Mutating a nanobody against a phage tail protein

The target is a phage tail protein from an unclassified Methylobacterium.

Target sequence: MLNLSPAPTEPTWIDLMEGVRLQIRPRSIVHILVSREAAGKAYIEERDAGLLDEASDLRATTAMVIRYARAVIADWSGIGDTNGDPAPVTPENVDALMARWDAYERFDQLVFTPALNANAGQSVDAAA

Starting nanobody, numbered sequentially along its chain: EVQLVESGGGLVQAGGSLRLSCVASGIIIEDSILAWYRQPPGNERDWVATIIGDKIGYADSVKGRFTVSRDNAKNTLYLQMNSLEPEDTATYYCWDLFYRIWGQGTLVTVSS

This is the structural model for those sequences.
């Protein structure tokens, strides 16, 4: 059975790790679609270059997660620049955050993977 | 909830053919990026082919011998394997990029 629910309309704060919080925009199909586009481009570029290997899917899924982070992070606290001043949310600073293994892993677990699963109830598998 | 199930593996003589199936549930395969991979015994998993929309890419080792197709009405991905060689012996997996899931695999053994 497919149960319709109201979409979230307000950003929410999450604890990414000790001392670091992210404000996450409400879920949107557009955020998922732009992330899928980034993964697809990564695959096609490597395929066209003759470079596909087992790590290609990991690189594509990493691109997907990072692109999602760029799309949904609205604000944050506890992140500073090299001078110790608060770092603004920009694409470059999101990339820098996501270059950290611990931040990437936590974002994937807390934000990205739940977003993928939230859409499962609206697909054809809900008929099973 | 999201599931991929491969079938069609078995024992075949060199030069023979097999068709593998990957039945998907919980996703619409037409809208996804799907791939076939294979893992030879005792070796790493190797990429075989990827389908993205109407575009299909193949590893050099299988190009000309293997063909990917899909049946959207059955939500099923196929791998047609012709001119099989002993080096094609492996467990074959279906993989979906967007949900980052694998099927359980189907064993293909090619005897000389």
């Amino acid at each position: 059975m497919l149960n319709l629910s109201p979409a979230p309309t307000e950003p929410t704060w999450i604890d990414l790790m000790e001392g670091v919080r992210l404000q996450i925009r409400p879920r949107s199909i557009v955020h998922i679609l732009v992330s899928r586009e980034a993964a697809g481009k990564a695959y096609i570029e490597e395929r066209d270059a003759g470079l596909l290997d087992e790590a290609s899917d990991l690189r594509a899924t990493t691109a997907m997660v990072i692109r999602y982070a760029r799309a949904v992070i609205a604000d944050w606290s506890g992140i500073g620049d090299t001078n110790g001043d608060p770092a603004p949310v920009t694409p470059e600073n999101v990339d820098a955050l996501m270059a950290r293994w611990d931040a990437y892993e936590r974002f994937d677990q807390l934000v990205f993977t739940p977003a993928l699963n939230a859409n499962a109830g609206q697909s054809v598998d809900a008929a099973a | 909830e999201v599931q991929l199930v491969e079938s069609g593996g078995g024992l075949v003589q060199a030069g023979g053919s097999l068709r593998l199936s990957c039945v998907a549930s919980g996703i619409i395969i037409e809208d996804s990026i799907l791939a076939w991979y294979r893992q030879p015994p005792g070796n790493e998993r190797d990429w075989v082919a990827t389908i993205i929309g109407d575009k299909i890419g193949y590893a050099d080792s299988v190009k000309g011998r293997f063909t990917v197709s899909r049946d959207n009405a059955k939500n099923t991905l196929y791998l047609q394997m012709n001119s099989l060689e002993p080096e094609d012996t492996a467990t074959y997996y279906c993989w979906d990029l967007f949900y980052r899931i694998w099927g359980q695999g189907t064993l293909v053994t090619v005897s000389s």

The structures and the effects of each mutation are computed, not measured.

1. With I27Y/L97V/Y99I/R100D, the binder's predicted hold on the target loosens. In the starting design, which is the baseline, R100 of the CDR3 loop forms a salt bridge with target D108, hydrogen-bonds to T113 and rests against T61 and F112. An aspartate could repel D108, but the variant has no reliable placement and the other mutations may share the blame.

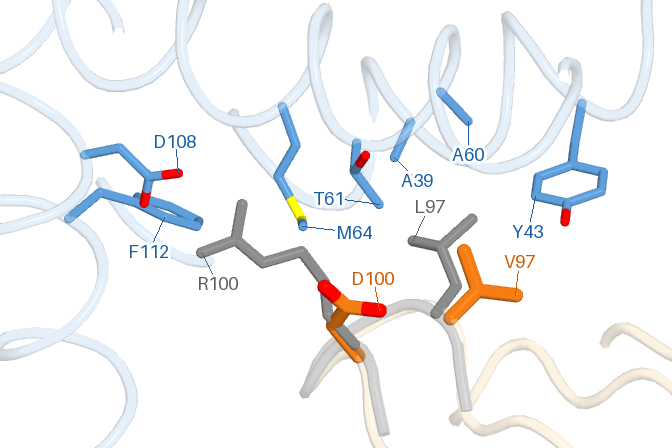
R100D and L97V are overlaid on the baseline pose near target M64, D108 and F112, with old side chains gray, new ones orange and target residues blue. In every panel, a dashed line is a polar contact in that particular model; only those that persist from model to model count as bonds in the text.

2. For the I28L/I52V/F98L/R100F variant, the computed strength of binding shrinks. In the baseline, I52 of CDR2 touches target I44, and F98 of CDR3 lies against target R36. Both side chains become smaller while position 100 loses its charge. Any of these changes could matter, and the new contacts are uncertain.

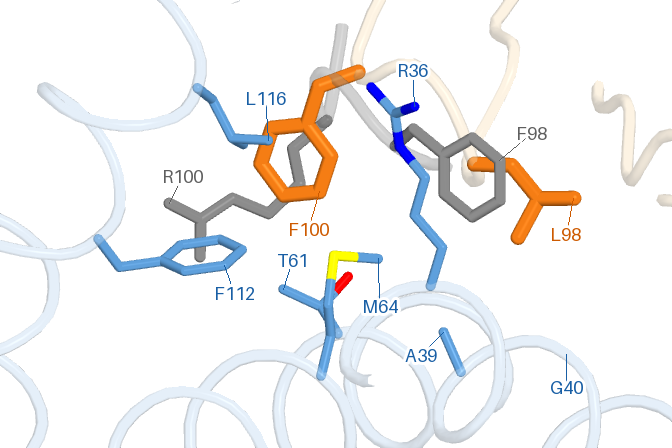
R100F and F98L appear with target R36, T61 and F112.

3. For the R100S variant, we would expect binding to be far weaker than the baseline's. This mutation isolates the arginine. No dependable complex emerges, but serine is neutral and presumably too short to reach target D108 or cover F112.

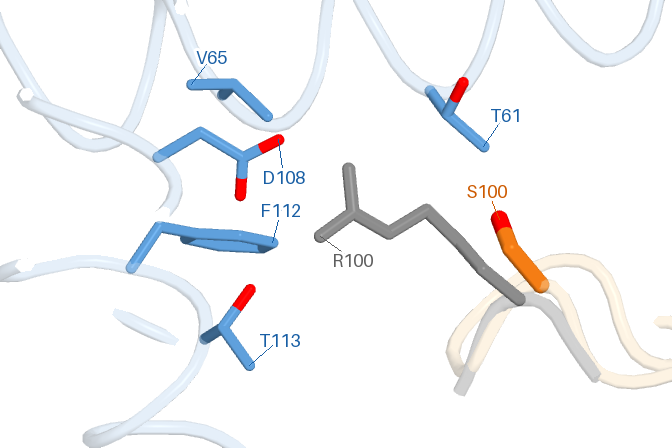
R100S is overlaid on the baseline pose beside target D108, F112 and T113.

4. With G57A/F98Y/Y99F/R100G, the modelled grip loosens. In the baseline, binder G57 only grazes target R47, and binder Y99 brushes target R36 and L116. Removing the side chain of R100 is a plausible cause, although the mutations are not separated and the variant's position is unresolved.

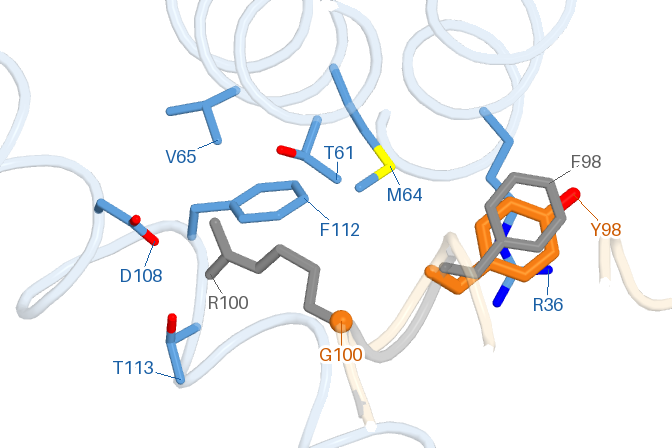
R100G and F98Y are superimposed on the baseline pose near target R36, D108 and F112.

5. For the G26D/I52L/F98L/R100H variant, predicted affinity falls. G26, in CDR1, has no lasting target contact to lose. Histidine is shorter than arginine and mostly uncharged, so it probably makes a poor partner for target D108. Without a trustworthy arrangement of the chains, the part played by each mutation stays open.

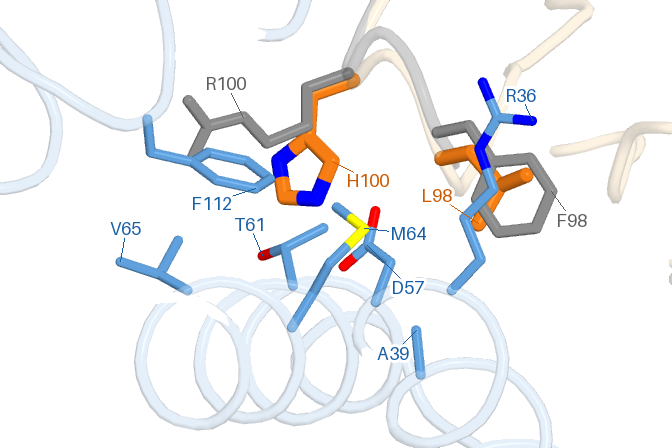
R100H and F98L are drawn with target R36, T61 and F112.

6. For the L97D variant, binding is expected to be much weaker than the baseline's. L97, in CDR3, makes a nonpolar contact with target M64. The variant cannot be placed with confidence, but the likely cost is stripping water from a carboxylate to set it against methionine, with the acidic target D57 nearby.

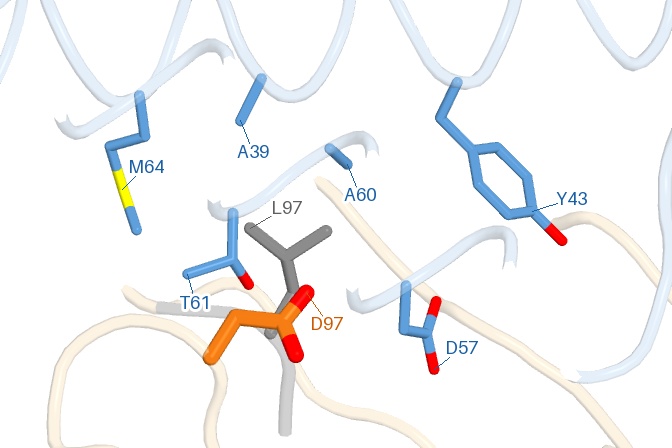
L97D is shown among target D57, A60 and M64.

7. With R100L, the predicted hold slackens. Leucine could in principle mimic the arginine's hydrocarbon stem against target F112, but it offers no polar group to D108 or T113. The new geometry is uncertain, yet the result suggests that nonpolar contact alone is insufficient here.

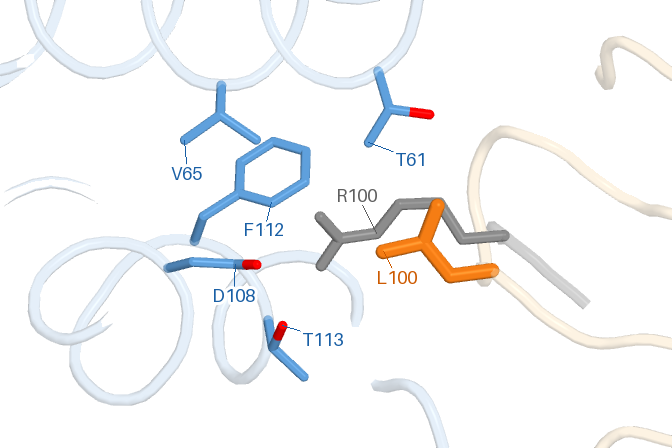
R100L appears beside target D108, F112 and T113.

8. For the G26L/W95F/F98L/R100K variant, modelled binding strength declines. Lysine keeps the positive charge but lacks arginine's flat, hydrogen-bonding guanidinium group. Binder W95, which leans on target D57, also gives way to a smaller ring. With several changes and no settled complex, lysine cannot be judged by itself.

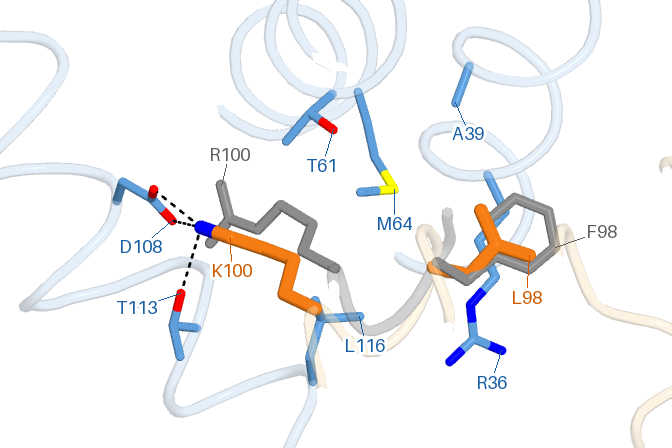
R100K and F98L are shown with target R36, D108 and T113.

9. For the G26R/W95S/F98L/R100Y variant, we would expect weaker binding than the baseline's. The binder loses the aromatic rings that meet target D57 and R36, and tyrosine cannot replace the salt bridge to target D108. These are plausible costs only, since the variant's placement is doubtful. The starting design remains the baseline.

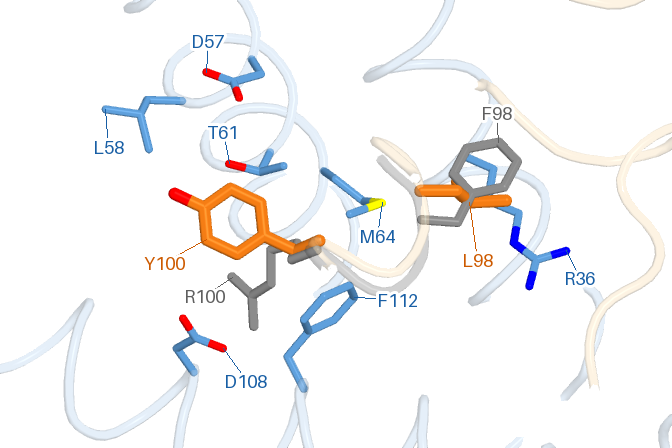
R100Y and F98L are laid onto the baseline pose near target R36, D108 and F112.

10. With I52Y, the binder's predicted hold tightens greatly. Where isoleucine meets only target I44, tyrosine spreads over G40, Y43 and I44. Target G40 has no side chain, which probably leaves room on the helix for the ring. Nearby, binder I33 reaches target A39, and binder T50 gains a backbone hydrogen bond with target Y43. Binder K55 trades an approach to the like-charged target R47 for contact with I44. Contacts from binder W95 to target D57 and from binder R100 to target T61 lapse. I52Y enters the baseline.

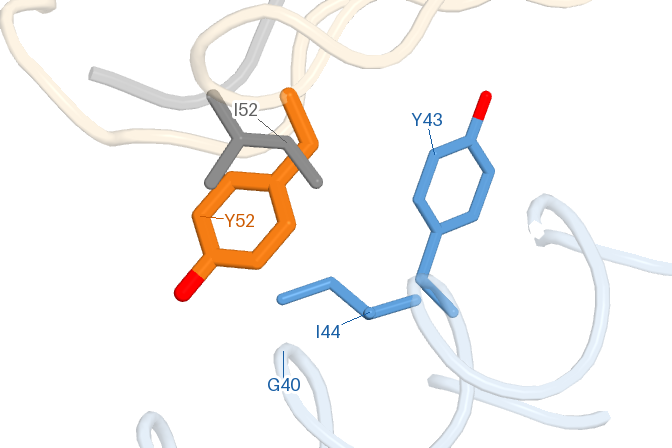
I52Y is drawn with target G40, Y43 and I44.

11. For the I28L variant, the computed strength of binding persists at about the same level. Neither isomer at this CDR1 position touches the target consistently, which fits the lack of effect. The baseline keeps isoleucine.

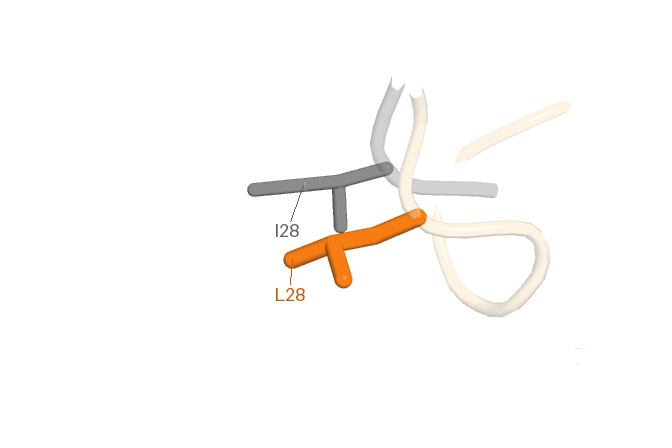
I28L is shown with no target residue close enough to draw.

12. For the I28L/I33Y/I56T/Y99N variant, we would expect binding to be stronger than the baseline's. In CDR1, position 33 exchanges its contact with target A39 for a ring lying against Y43, D57 and A60, with a hydrogen bond to D57. Binder N99 hydrogen-bonds to target R36, where tyrosine simply rests against it. Binder T56 preserves a backbone hydrogen bond with target R47, and L28 still has no steady partner. Elsewhere, binder G57 gains a backbone hydrogen bond with target Y43, W95 returns to target D57, and K55 leaves target I44. The added polar bonds may explain the gain, but no single mutation can be credited. All four join the baseline.

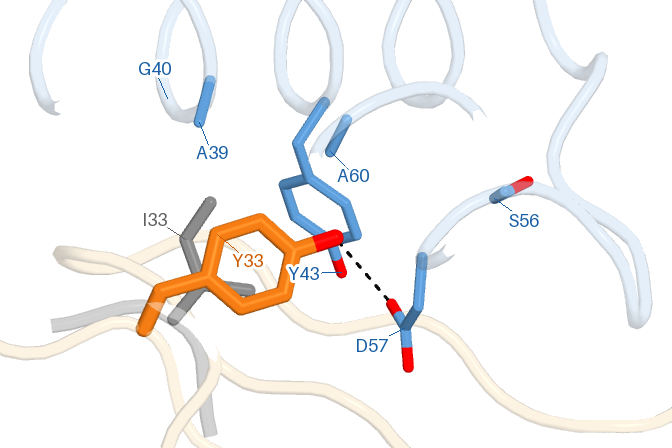
I33Y appears among target A39, Y43, D57 and A60.

13. With I29V, the modelled hold is essentially unchanged. This CDR1 side chain makes no sustained contact before or after shortening, so the interface probably has little to gain or lose. The mutation is not kept.

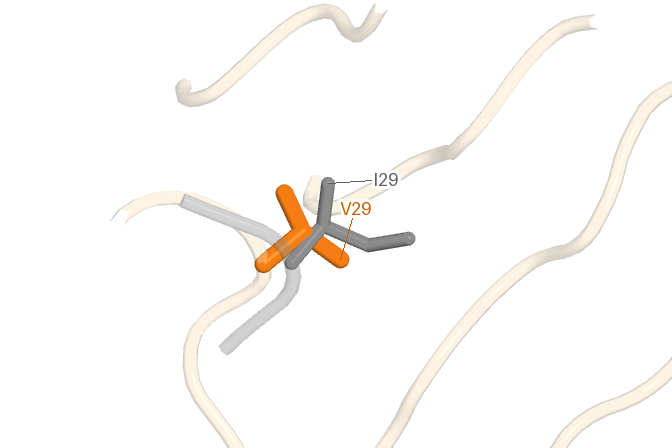
I29V is shown without target residues, none being near enough to include.

14. For the T50E variant, predicted binding strength drops sharply. In the baseline, T50 of CDR2 sits against target Y43, shares a backbone hydrogen bond with it and also hydrogen-bonds to target D57. Glutamate instead forms a salt bridge with target R47, and the binder shifts. Its Y33 abandons target D57 and A60 for a hydrogen bond to R47, its W47 meets target L52, and its E44 approaches the like-charged target E54. A longer, acidic side chain seems incompatible with the space beside target D57, and the new salt bridge apparently cannot repay the disruption. The baseline stands.

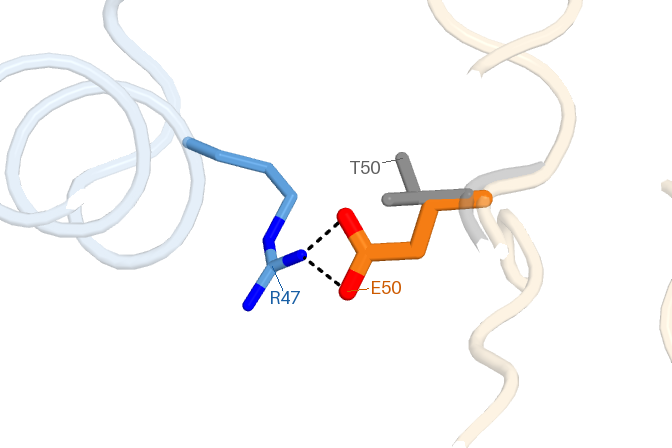
T50E is shown with target R47, the baseline binder being laid onto the variant's pose.

15. For the Y33S/I51P/T56I/G57L variant, expected binding is far weaker than the baseline's. Serine removes the ring that spans target Y43, D57 and A60. Proline at 51 and the loss of glycine at 57 could also distort CDR2, which makes backbone hydrogen bonds with target Y43 and R47. No clear binding geometry is available to distinguish these explanations, and none of the mutations is kept.

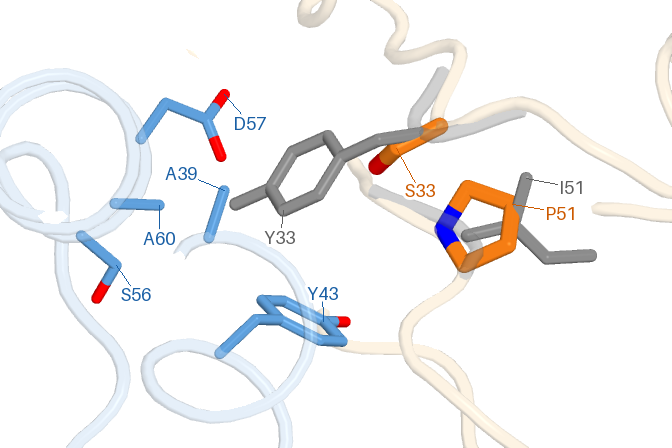
Y33S and I51P are overlaid on the baseline pose near target Y43, D57 and A60.

16. With Y52L, the predicted hold stays about the same. Leucine covers target G40, Y43 and I44 as tyrosine does, and binder K55 adds a backbone hydrogen bond with target Y43. In this background an aromatic ring appears unnecessary. Coverage may be what counts, since the starting isoleucine, branched closer to the backbone, meets only target I44. Tyrosine stays in the baseline.

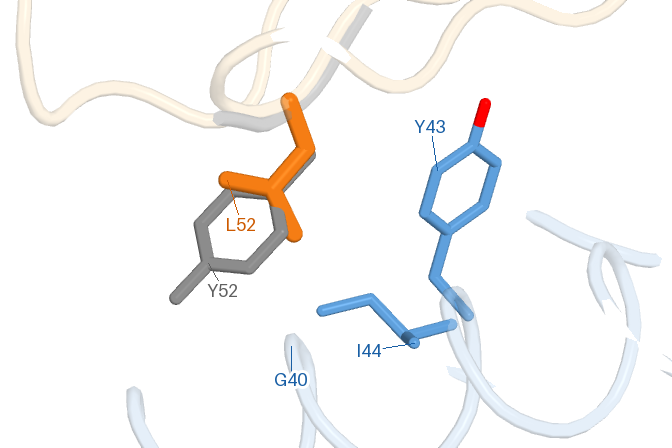
Y52L is drawn beside target G40, Y43 and I44.

The best design overall comes from round 12 and carries I28L/I33Y/I52Y/I56T/Y99N. It is predicted to bind far more strongly than the starting nanobody, and its interface is modelled with confidence.

Final sequence: EVQLVESGGGLVQAGGSLRLSCVASGILIEDSYLAWYRQPPGNERDWVATIYGDKTGYADSVKGRFTVSRDNAKNTLYLQMNSLEPEDTATYYCWDLFNRIWGQGTLVTVSS

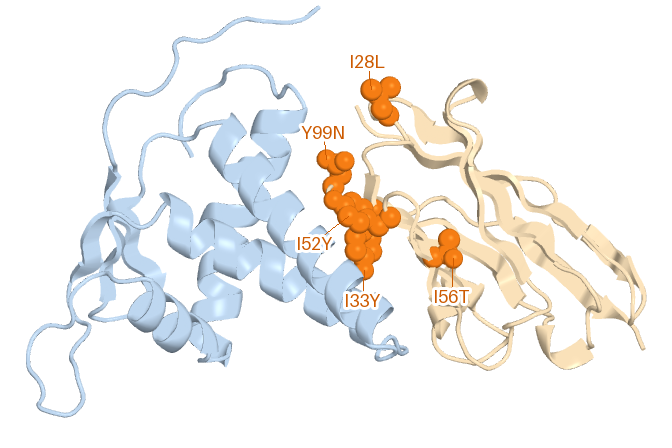
The whole final complex shows the target in pale blue and the binder in pale orange, with side chains that differ from the start as orange spheres.

In CDR3, the predictions favor arginine at binder position 100, where it pairs with target D108, hydrogen-bonds to T113 and lies along F112 and L116. They also favor a nonpolar residue such as leucine at 97, facing target M64. Binder F98 and N99 meet target R36, although neither is tested alone.

Around target G40, Y43 and I44, the predictions favor a side chain at binder position 52 that covers the whole patch, as tyrosine or leucine can. Target D57 appears best served by neutral hydrogen-bond donors, supplied by binder Y33, T50 and framework Y37. Binder T56 and G57 add backbone hydrogen bonds, which argues for preserving the shape of CDR2, while conservative changes at 28 and 29 matter little. The changes to avoid, on these predictions, are replacing R100 and placing an acidic side chain at binder position 50 or 97.